# Editing a nanobody against a RidA family protein

The target is a RidA family protein from Alphaproteobacteria.

Target sequence: MSAHERLRKFETNQWYRGQQALNSQLCMVVKAGDWLAIRGQTGHDLEGEFHGLGDPAEQTEQAIRNLRTLMEEGSARFEDICKVKVWVTDRAYIEAVQRVLAEHLRGIHVVMNTVVINGLARAYMDMEIDVYTVIQRDA

Starting nanobody, numbered sequentially along the chain: QVQLVESGGGLVQAEGSLRLSCLVSGDVGRKYAPGWYRQAPGKQREFVARIGSSGRLLYADSVRGRFTISKDNSKKTLYLQMGSLQPEDTAVYYCRLVTEDSYWGQGTQVTVSS

This is the structural model for those sequences.
């Protein structure tokens, strides 16, 4: 195996339009063999525009749209998701986020946890989801 | 300069009602999500109610069915109608506009006596 494949590289000053002093070098996906390490997804679309201000359900829909694209680019099916970590910034957002996830994950039976935290990277973000994905290959 | 000014707080007996107002002044842009938060003594600030940018309403479980959030765009005013108030609702109530910059008011005290 050669080096890991890195998809959708970016620098944070460009992504956040110069609003970060550190200018970290990141990417959306690292493909390490059959494992996809996917950046946590929020209401920001893959061009960086935020959707669903004040609406954790709409942010979750956007996050899932992102995941479907990123997983396709990484040659994974959506059903290859093993675990979902859910972060919300208030307990009141849990039901809205979980209902959207339940509709999209129906039939897959993922492992999931949900955690209430004090905040995410931006004050307007209500939720973030991380997925752990291992590509299932037909032999 | 964006400013948020809350009013309508005060002392009320249990089972009473209050209506909070938040006057929004300045240029807030086209997309924002107005809402209400509260902070009781010794507790963290907590979410109360919000109107999402698509118009969807969201309430904390502790206030669902008792509080109603609304807005009047012509008056640039956000409202919180609070009914069936209990001593546990005692807090400073804050108006908030969620944009990229997020704006907060100075707060208005609500005290519910038993």
């Amino acid at each position: 195996m050669s080096a890991h494949e890195r998809l959708r590289k970016f620098e944070t000053n460009q992504w956040y339009r110069g609003q970060q002093a550190l200018n970290s070098q990141l990417c959306m996906v690292v493909k390490a063999g059959d494992w996809l390490a996917i950046r946590g997804q929020t209401g920001h679309d893959l061009e960086g525009e935020f959707h669903g201000l004040g609406d954790p359900a709409e942010q979750t829909e956007q996050a899932i749209r992102n995941l479907r694209t990123l997983m396709e680019e990484g040659s994974a099916r959506f059903e290859d998701i093993c675990k979902v970590k859910v972060w919300v910034t208030d307990r009141a957002y849990i039901e809205a986020v979980q209902r959207v996830l339940a509709e999209h994950l129906r039939g897959i039976h993922v492992v999931m946890n949900t955690v209430v935290i004090n905040g995410l990277a931006r004050a307007y973000m209500d939720m973030e989801i991380d997925v752990y994905t291992v590509i299932q290959r037909d032999a | 300069q964006v400013q948020l000014v809350e009013s309508g707080g005060g002392l009320v007996q249990a089972e009473g009602s209050l209506r909070l107002s938040c006057l929004v002044s300045g240029d807030v842009g086209r997309k924002y999500a107005p809402g209400w938060y509260r902070q009781a003594p010794g507790k963290q600030r907590e979410f109360v109610a919000r109107i999402g940018s698509s118009g969807r309403l969201l309430y904390a479980d502790s206030v669902r069915g008792r509080f109603t959030i609304s807005k009047d765009n012509s008056k640039k005013t956000l409202y919180l109608q609070m009914g069936s108030l209990q001593p546990e609702d005692t807090a400073v109530y804050y108006c908030r506009l969620v944009t990229e910059d997020s704006y907060w008011g100075q707060g208005t005290q609500v005290t519910v006596s038993s």

Every structure and binding outcome described here is a computer prediction, not a measurement.

## The binding loops

Problem: What does the CDR1 edit P34I do in round 1?

Solution: The calculation has no real preference, so the starting design remains the template, the best design so far on which edits are tried. Neither proline nor isoleucine keeps a contact with the target. Elsewhere, the binder gains hydrogen bonds from K31 to the backbone of target F50 and from Y37 to target Y93, with no clear benefit.

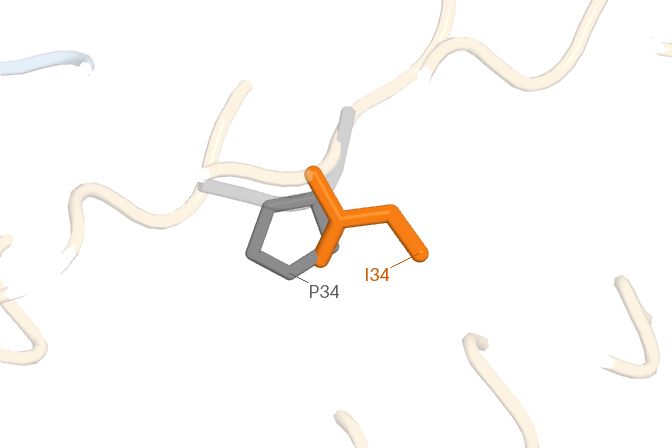
P34I, with the old side chain gray and the new one orange; target residues, blue in close-ups, are too distant to appear here. These views use one predicted model apiece and draw its polar contacts as dashes; the discussion ignores those that don't recur across predictions.

Problem: Round 2 puts a negative charge in CDR3 with S102E. How does it fare?

Solution: The edit is favored by the calculation and joins the template. Serine only grazes target A123, whereas glutamate rests against it. No salt bridge appears, so the longer reach may matter more than the charge.

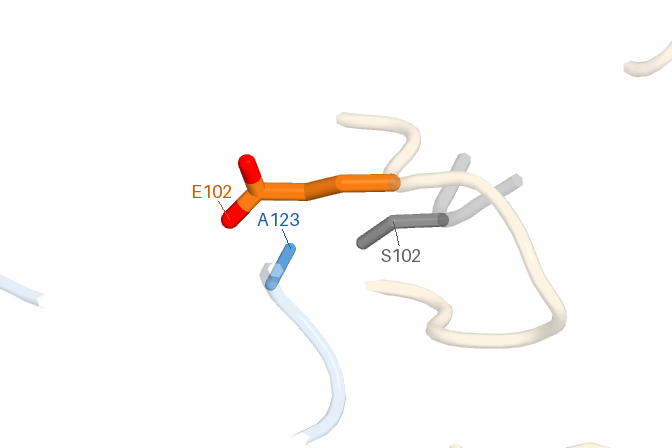
S102E beside target A123.

Problem: What follows when round 3 reverses a CDR1 charge with R30D?

Solution: The prediction hardly moves, and the template keeps R30. Neither side chain engages the target consistently, which may explain the tolerance. Binder R50 loses its packing against target Y93 at no evident cost.

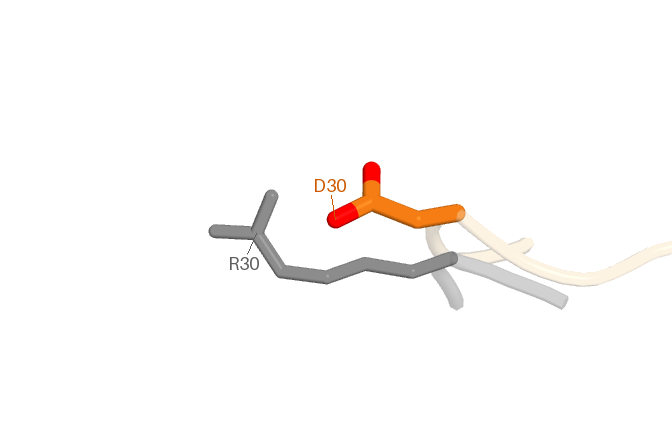
R30D, with no target residue near enough to draw.

Problem: Round 4 enlarges a CDR1 side chain with A33I. What is the result?

Solution: The calculation strongly disfavors it, and A33 stays. Alanine's methyl group sits against target L53, but with isoleucine the binder cannot be placed reliably. Although leucine generally suits a hydrophobic partner, this spot probably lacks room for a branched one.

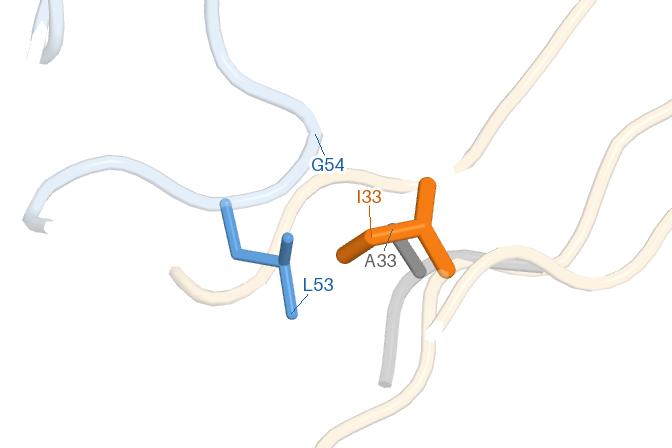
A33I with target L53 and G54.

Problem: How does the CDR2 edit R56N play out in round 5?

Solution: It comes out about level with the template, which is kept. Arginine lies against target D55 and forms a salt bridge with it, while asparagine offers a hydrogen bond. A neutral donor seems an adequate partner for this carboxylate.

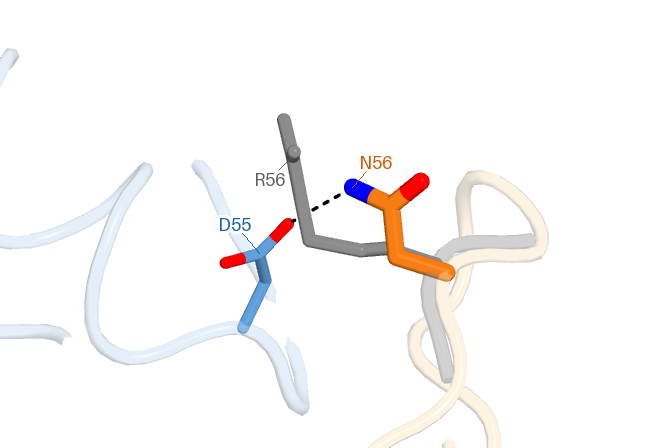
R56N next to target D55.

Problem: In round 6, what comes of V98I in CDR3?

Solution: The edit is neither favored nor disfavored, so valine remains. Both side chains lean on target Y124, and the extra carbon apparently adds little to that hydrophobic contact.

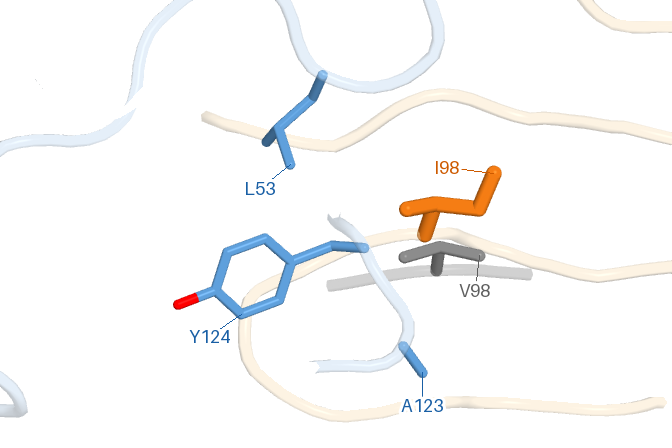
V98I among target L53, A123 and Y124.

Problem: Round 7 combines Y32I in CDR1, G52N in CDR2, and R96Y and E102M in CDR3. What do they do together?

Solution: The set is strongly disfavored and dropped, with no dependable binding arrangement predicted. In the template, binder Y32 brushes target L53, and binder G52 skims target L53, G54 and D55. Binder R96 hydrogen bonds to the backbone of target A123, the residue that binder E102 also rests on. Crowding at position 52 or losing the hold on A123 could be responsible, but no edit is isolated.

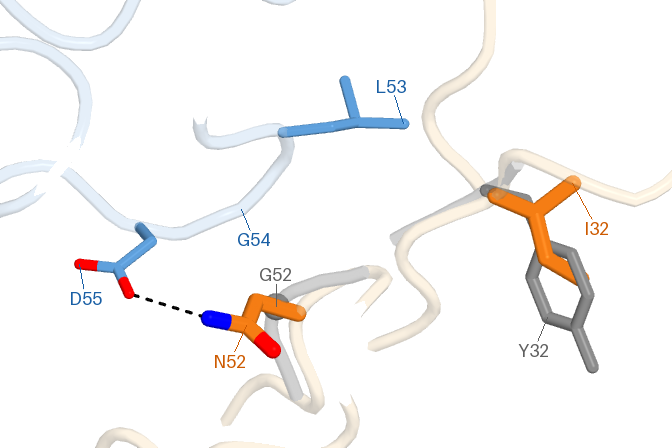
G52N and Y32I with target L53, G54 and D55.

## CDR1 and the target's E49 to L53 stretch

Problem: What does exchanging one positive CDR1 residue for another, K31R, do in round 8?

Solution: The calculation treats the two about equally, and lysine stays. Both form a salt bridge with target E49. Arginine also hydrogen bonds to the backbone of target F50 and lies against target L53, yet these additions bring no clear predicted gain.

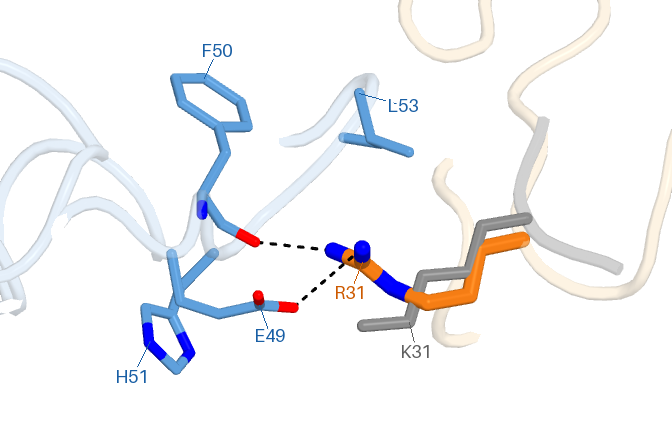
K31R with target E49, F50, H51 and L53.

Problem: Round 9 joins K31Y in CDR1 with V98I, T99S and E100G in CDR3. How does this compare with the template?

Solution: The calculation heavily disfavors the combination, so the template stands. The edited binder has no trustworthy placement. Beforehand, binder K31 pairs with target E49 and binder V98 sits on target Y124, while binder T99 and E100 make only glancing contact. Tyrosine cannot keep the salt bridge, and glycine may loosen CDR3. V98I is harmless alone, which points toward the other edits or their interplay.

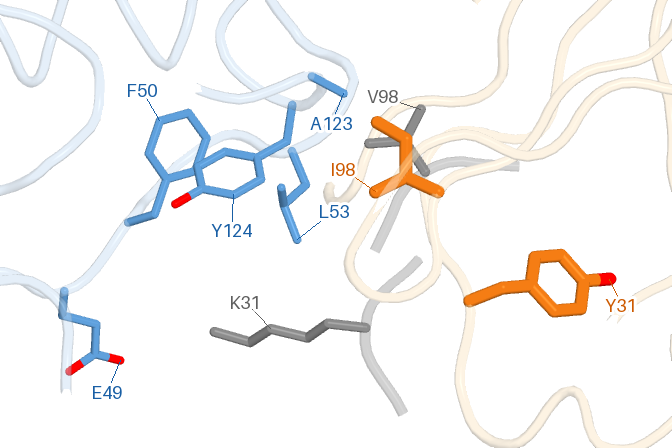
V98I and K31Y with target E49, F50, L53, A123 and Y124.

## CDR2 and the target's G54 to P56 stretch

Problem: What happens when L58G removes a CDR2 side chain in round 10?

Solution: This edit is disfavored by the calculation, and L58 is retained. Leucine lies across target P56 and Y93, whose rings suit a nonpolar neighbor. Glycine holds neither, and binder S53 also loses its packing against target L53. The missing hydrophobic contact is a likely cause.

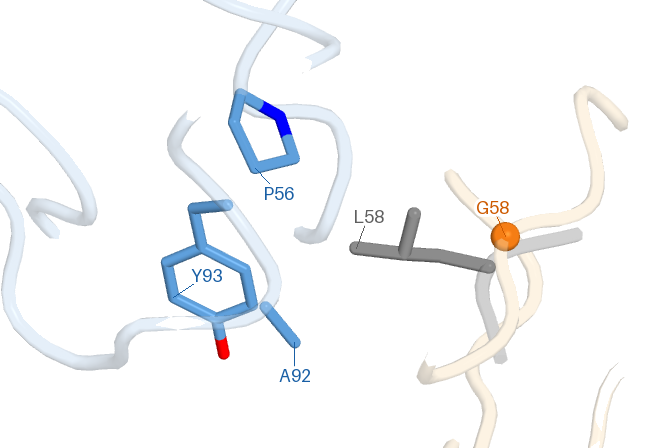
L58G with target P56, A92 and Y93.

Problem: Round 11 brings V28T and P34I in CDR1, R56K in CDR2 and T99S in CDR3. What is their joint effect?

Solution: The calculation favors the group, and all four edits enter the template. Lysine keeps arginine's salt bridge with target D55, though not its packing. Binder positions 28 and 34 still lack lasting contacts, and position 99 still only grazes target L53 and Y124. In the binder's framework, the backbone of F47 gains a hydrogen bond to target D90. That bond may help, but no single edit can be credited.

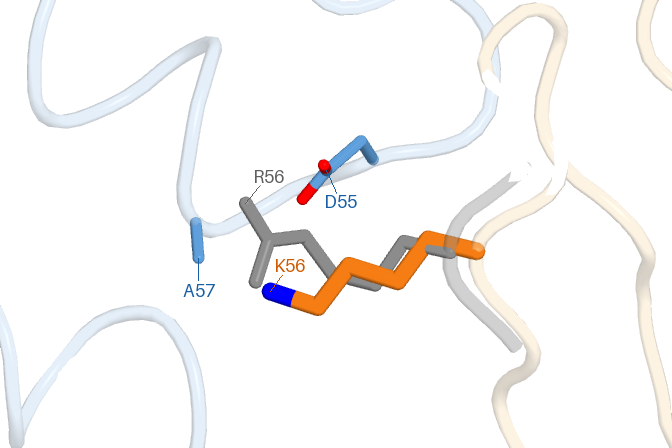
R56K with target D55 and A57.

Problem: Round 12 adds a methyl group to CDR2 with G52A. How does the calculation respond?

Solution: Alanine is favored and is carried forward. Glycine makes only faint contact with target L53 and G54, whereas alanine settles against target G54 and D55. Because G54 has no side chain, it plausibly leaves a shallow space that a methyl group can fill.

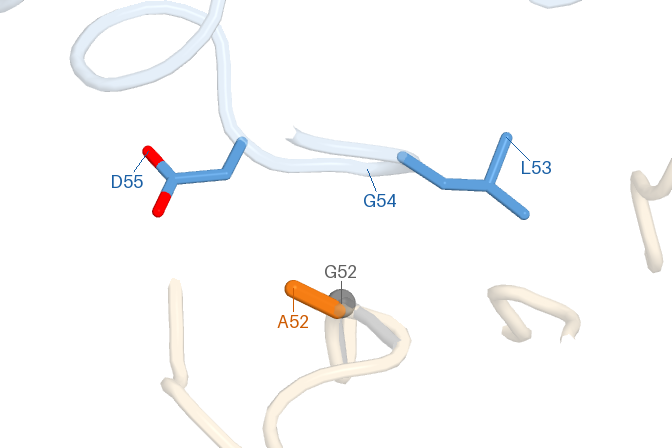
G52A with target L53, G54 and D55.

## Around target L53 and Y124

Problem: In round 13, what does the CDR1 edit K31M do?

Solution: It is strongly disfavored, and the template keeps lysine. K31 here hydrogen bonds to the backbone of target F50, while methionine finds no stable partner. Binder A33 loses its packing against target L53, and binder S53 loses its hydrogen bonds to that residue's backbone. Binder Y32 comes to rest on target L53 and Y124 instead. Since arginine is tolerated at position 31, a positively charged donor may help keep the loops aligned.

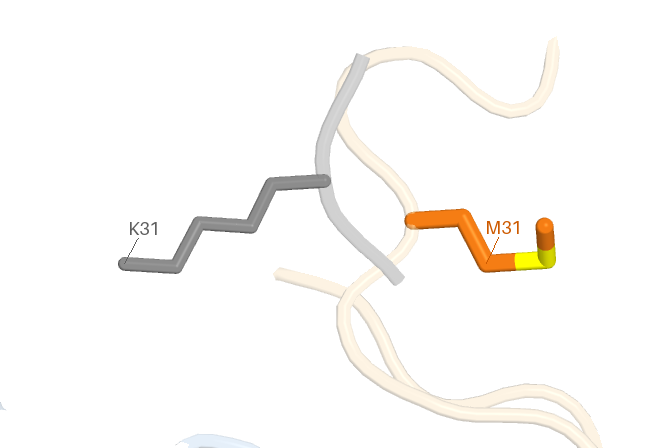
K31M, with the old binder laid onto the new pose and no target residue close enough to show.

Problem: How does the CDR3 edit S99R fare in round 14?

Solution: The calculation is essentially indifferent, so S99 stays. Arginine, like serine and threonine before it, merely brushes target L53 and Y124. This side chain probably contributes little to the interface.

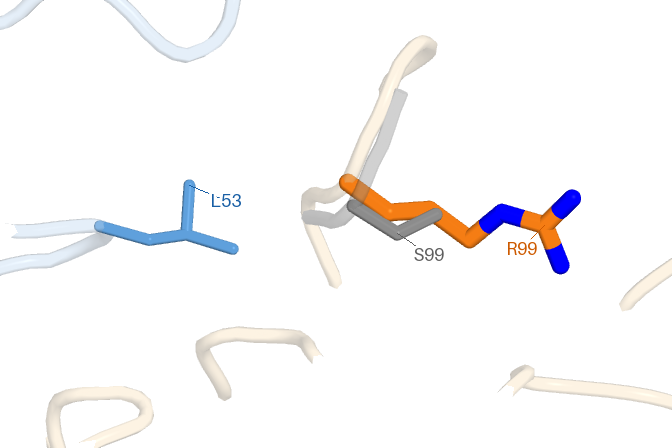
S99R near target L53.

Problem: Round 15 tries K31V in CDR1, R50L and S53A in CDR2, and S99N in CDR3. What is the outcome?

Solution: These edits are sharply disfavored and set aside, as no convincing complex emerges. In the template, binder R50 hydrogen bonds to target Y93 and the backbone of target G54, lies against both, and forms a salt bridge with target D126. Leucine cannot supply those polar contacts. Valine and alanine likewise lack the donors that binder K31 and S53 offer to the backbones of target F50 and L53, while binder S99 has little contact to lose. The lost polar groups are plausible causes, but their effects cannot be separated.

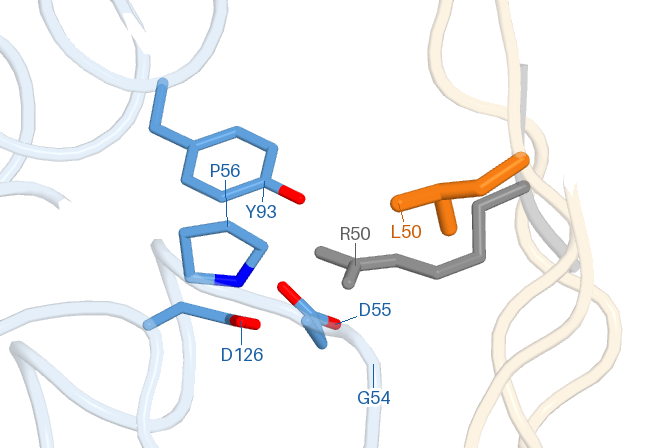
R50L with target G54, D55, P56, Y93 and D126.

Problem: What results in round 16 from S53L in CDR2 together with R96H, V98E and E100I in CDR3?

Solution: The calculation disfavors them by a wide margin, leaving the template unchanged. Where this binder would sit is uncertain. Before the edits, binder S53 and R96 hydrogen bond to the backbones of target L53 and A123, respectively. Binder V98 rests on target Y124, which binder E100 scarcely reaches. Leucine has no hydroxyl, histidine is shorter than arginine, and glutamate puts charge into a nonpolar contact. Any of these could contribute.

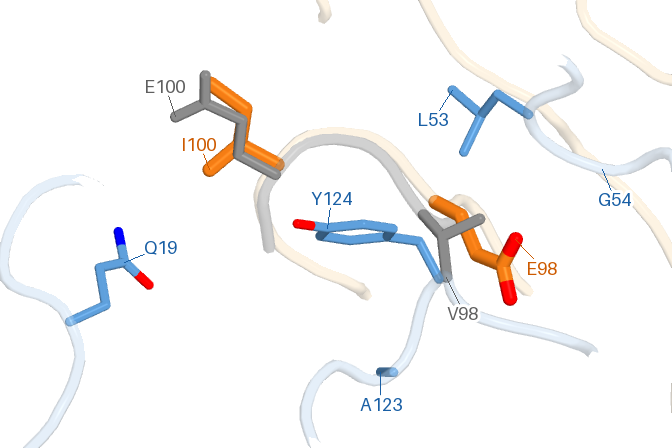
V98E and E100I with target Q19, L53, G54, A123 and Y124.

## The whole interface

The best design is the template from round 12, carrying V28T, P34I, G52A, R56K, T99S and S102E. The calculation strongly favors it over the start, and its interface is predicted with moderate confidence.

Final sequence: QVQLVESGGGLVQAEGSLRLSCLVSGDTGRKYAIGWYRQAPGKQREFVARIASSGKLLYADSVRGRFTISKDNSKKTLYLQMGSLQPEDTAVYYCRLVSEDEYWGQGTQVTVSS

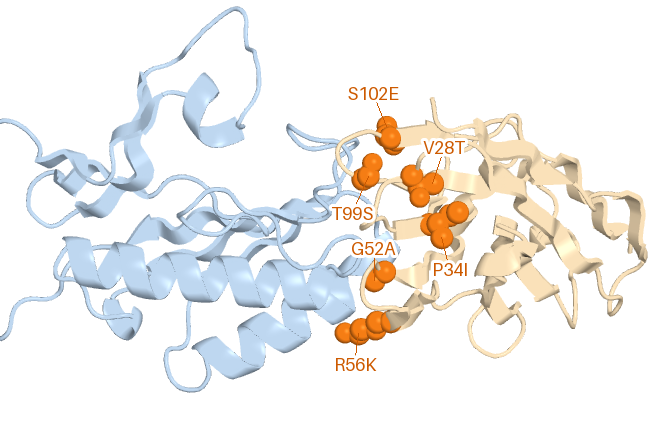
The final complex, with the target pale blue, the binder pale orange and side chains that differ from the start as orange spheres.

Along the target's L53 to D55 loop, the predictions favor small binder residues that fit closely: alanine at 33 and 52, and a hydrogen-bonding serine at 53. Around them, they favor lysine or arginine at 31 for target E49 or F50, a donor at 56 for target D55, and a hydrophobic leucine at 58 for target P56 and Y93.

The favored designs also keep binder R50 reaching target G54, Y93 and D126, although R50, S53 and R96 are only ever edited in groups. In CDR3, they offer target A123 a long donor at 96 and glutamate's reach at 102, and meet target Y124 with valine or isoleucine at 98. The unedited framework aromatics Y37 and F47 complete the modelled contact around target Y93, while binder D61 sits near the like-charged target E95, a possible repulsion that remains untested.

The predictions argue against a bulky residue at binder position 33, a nonpolar one at 31, glycine at 58, and replacing several contact residues at once.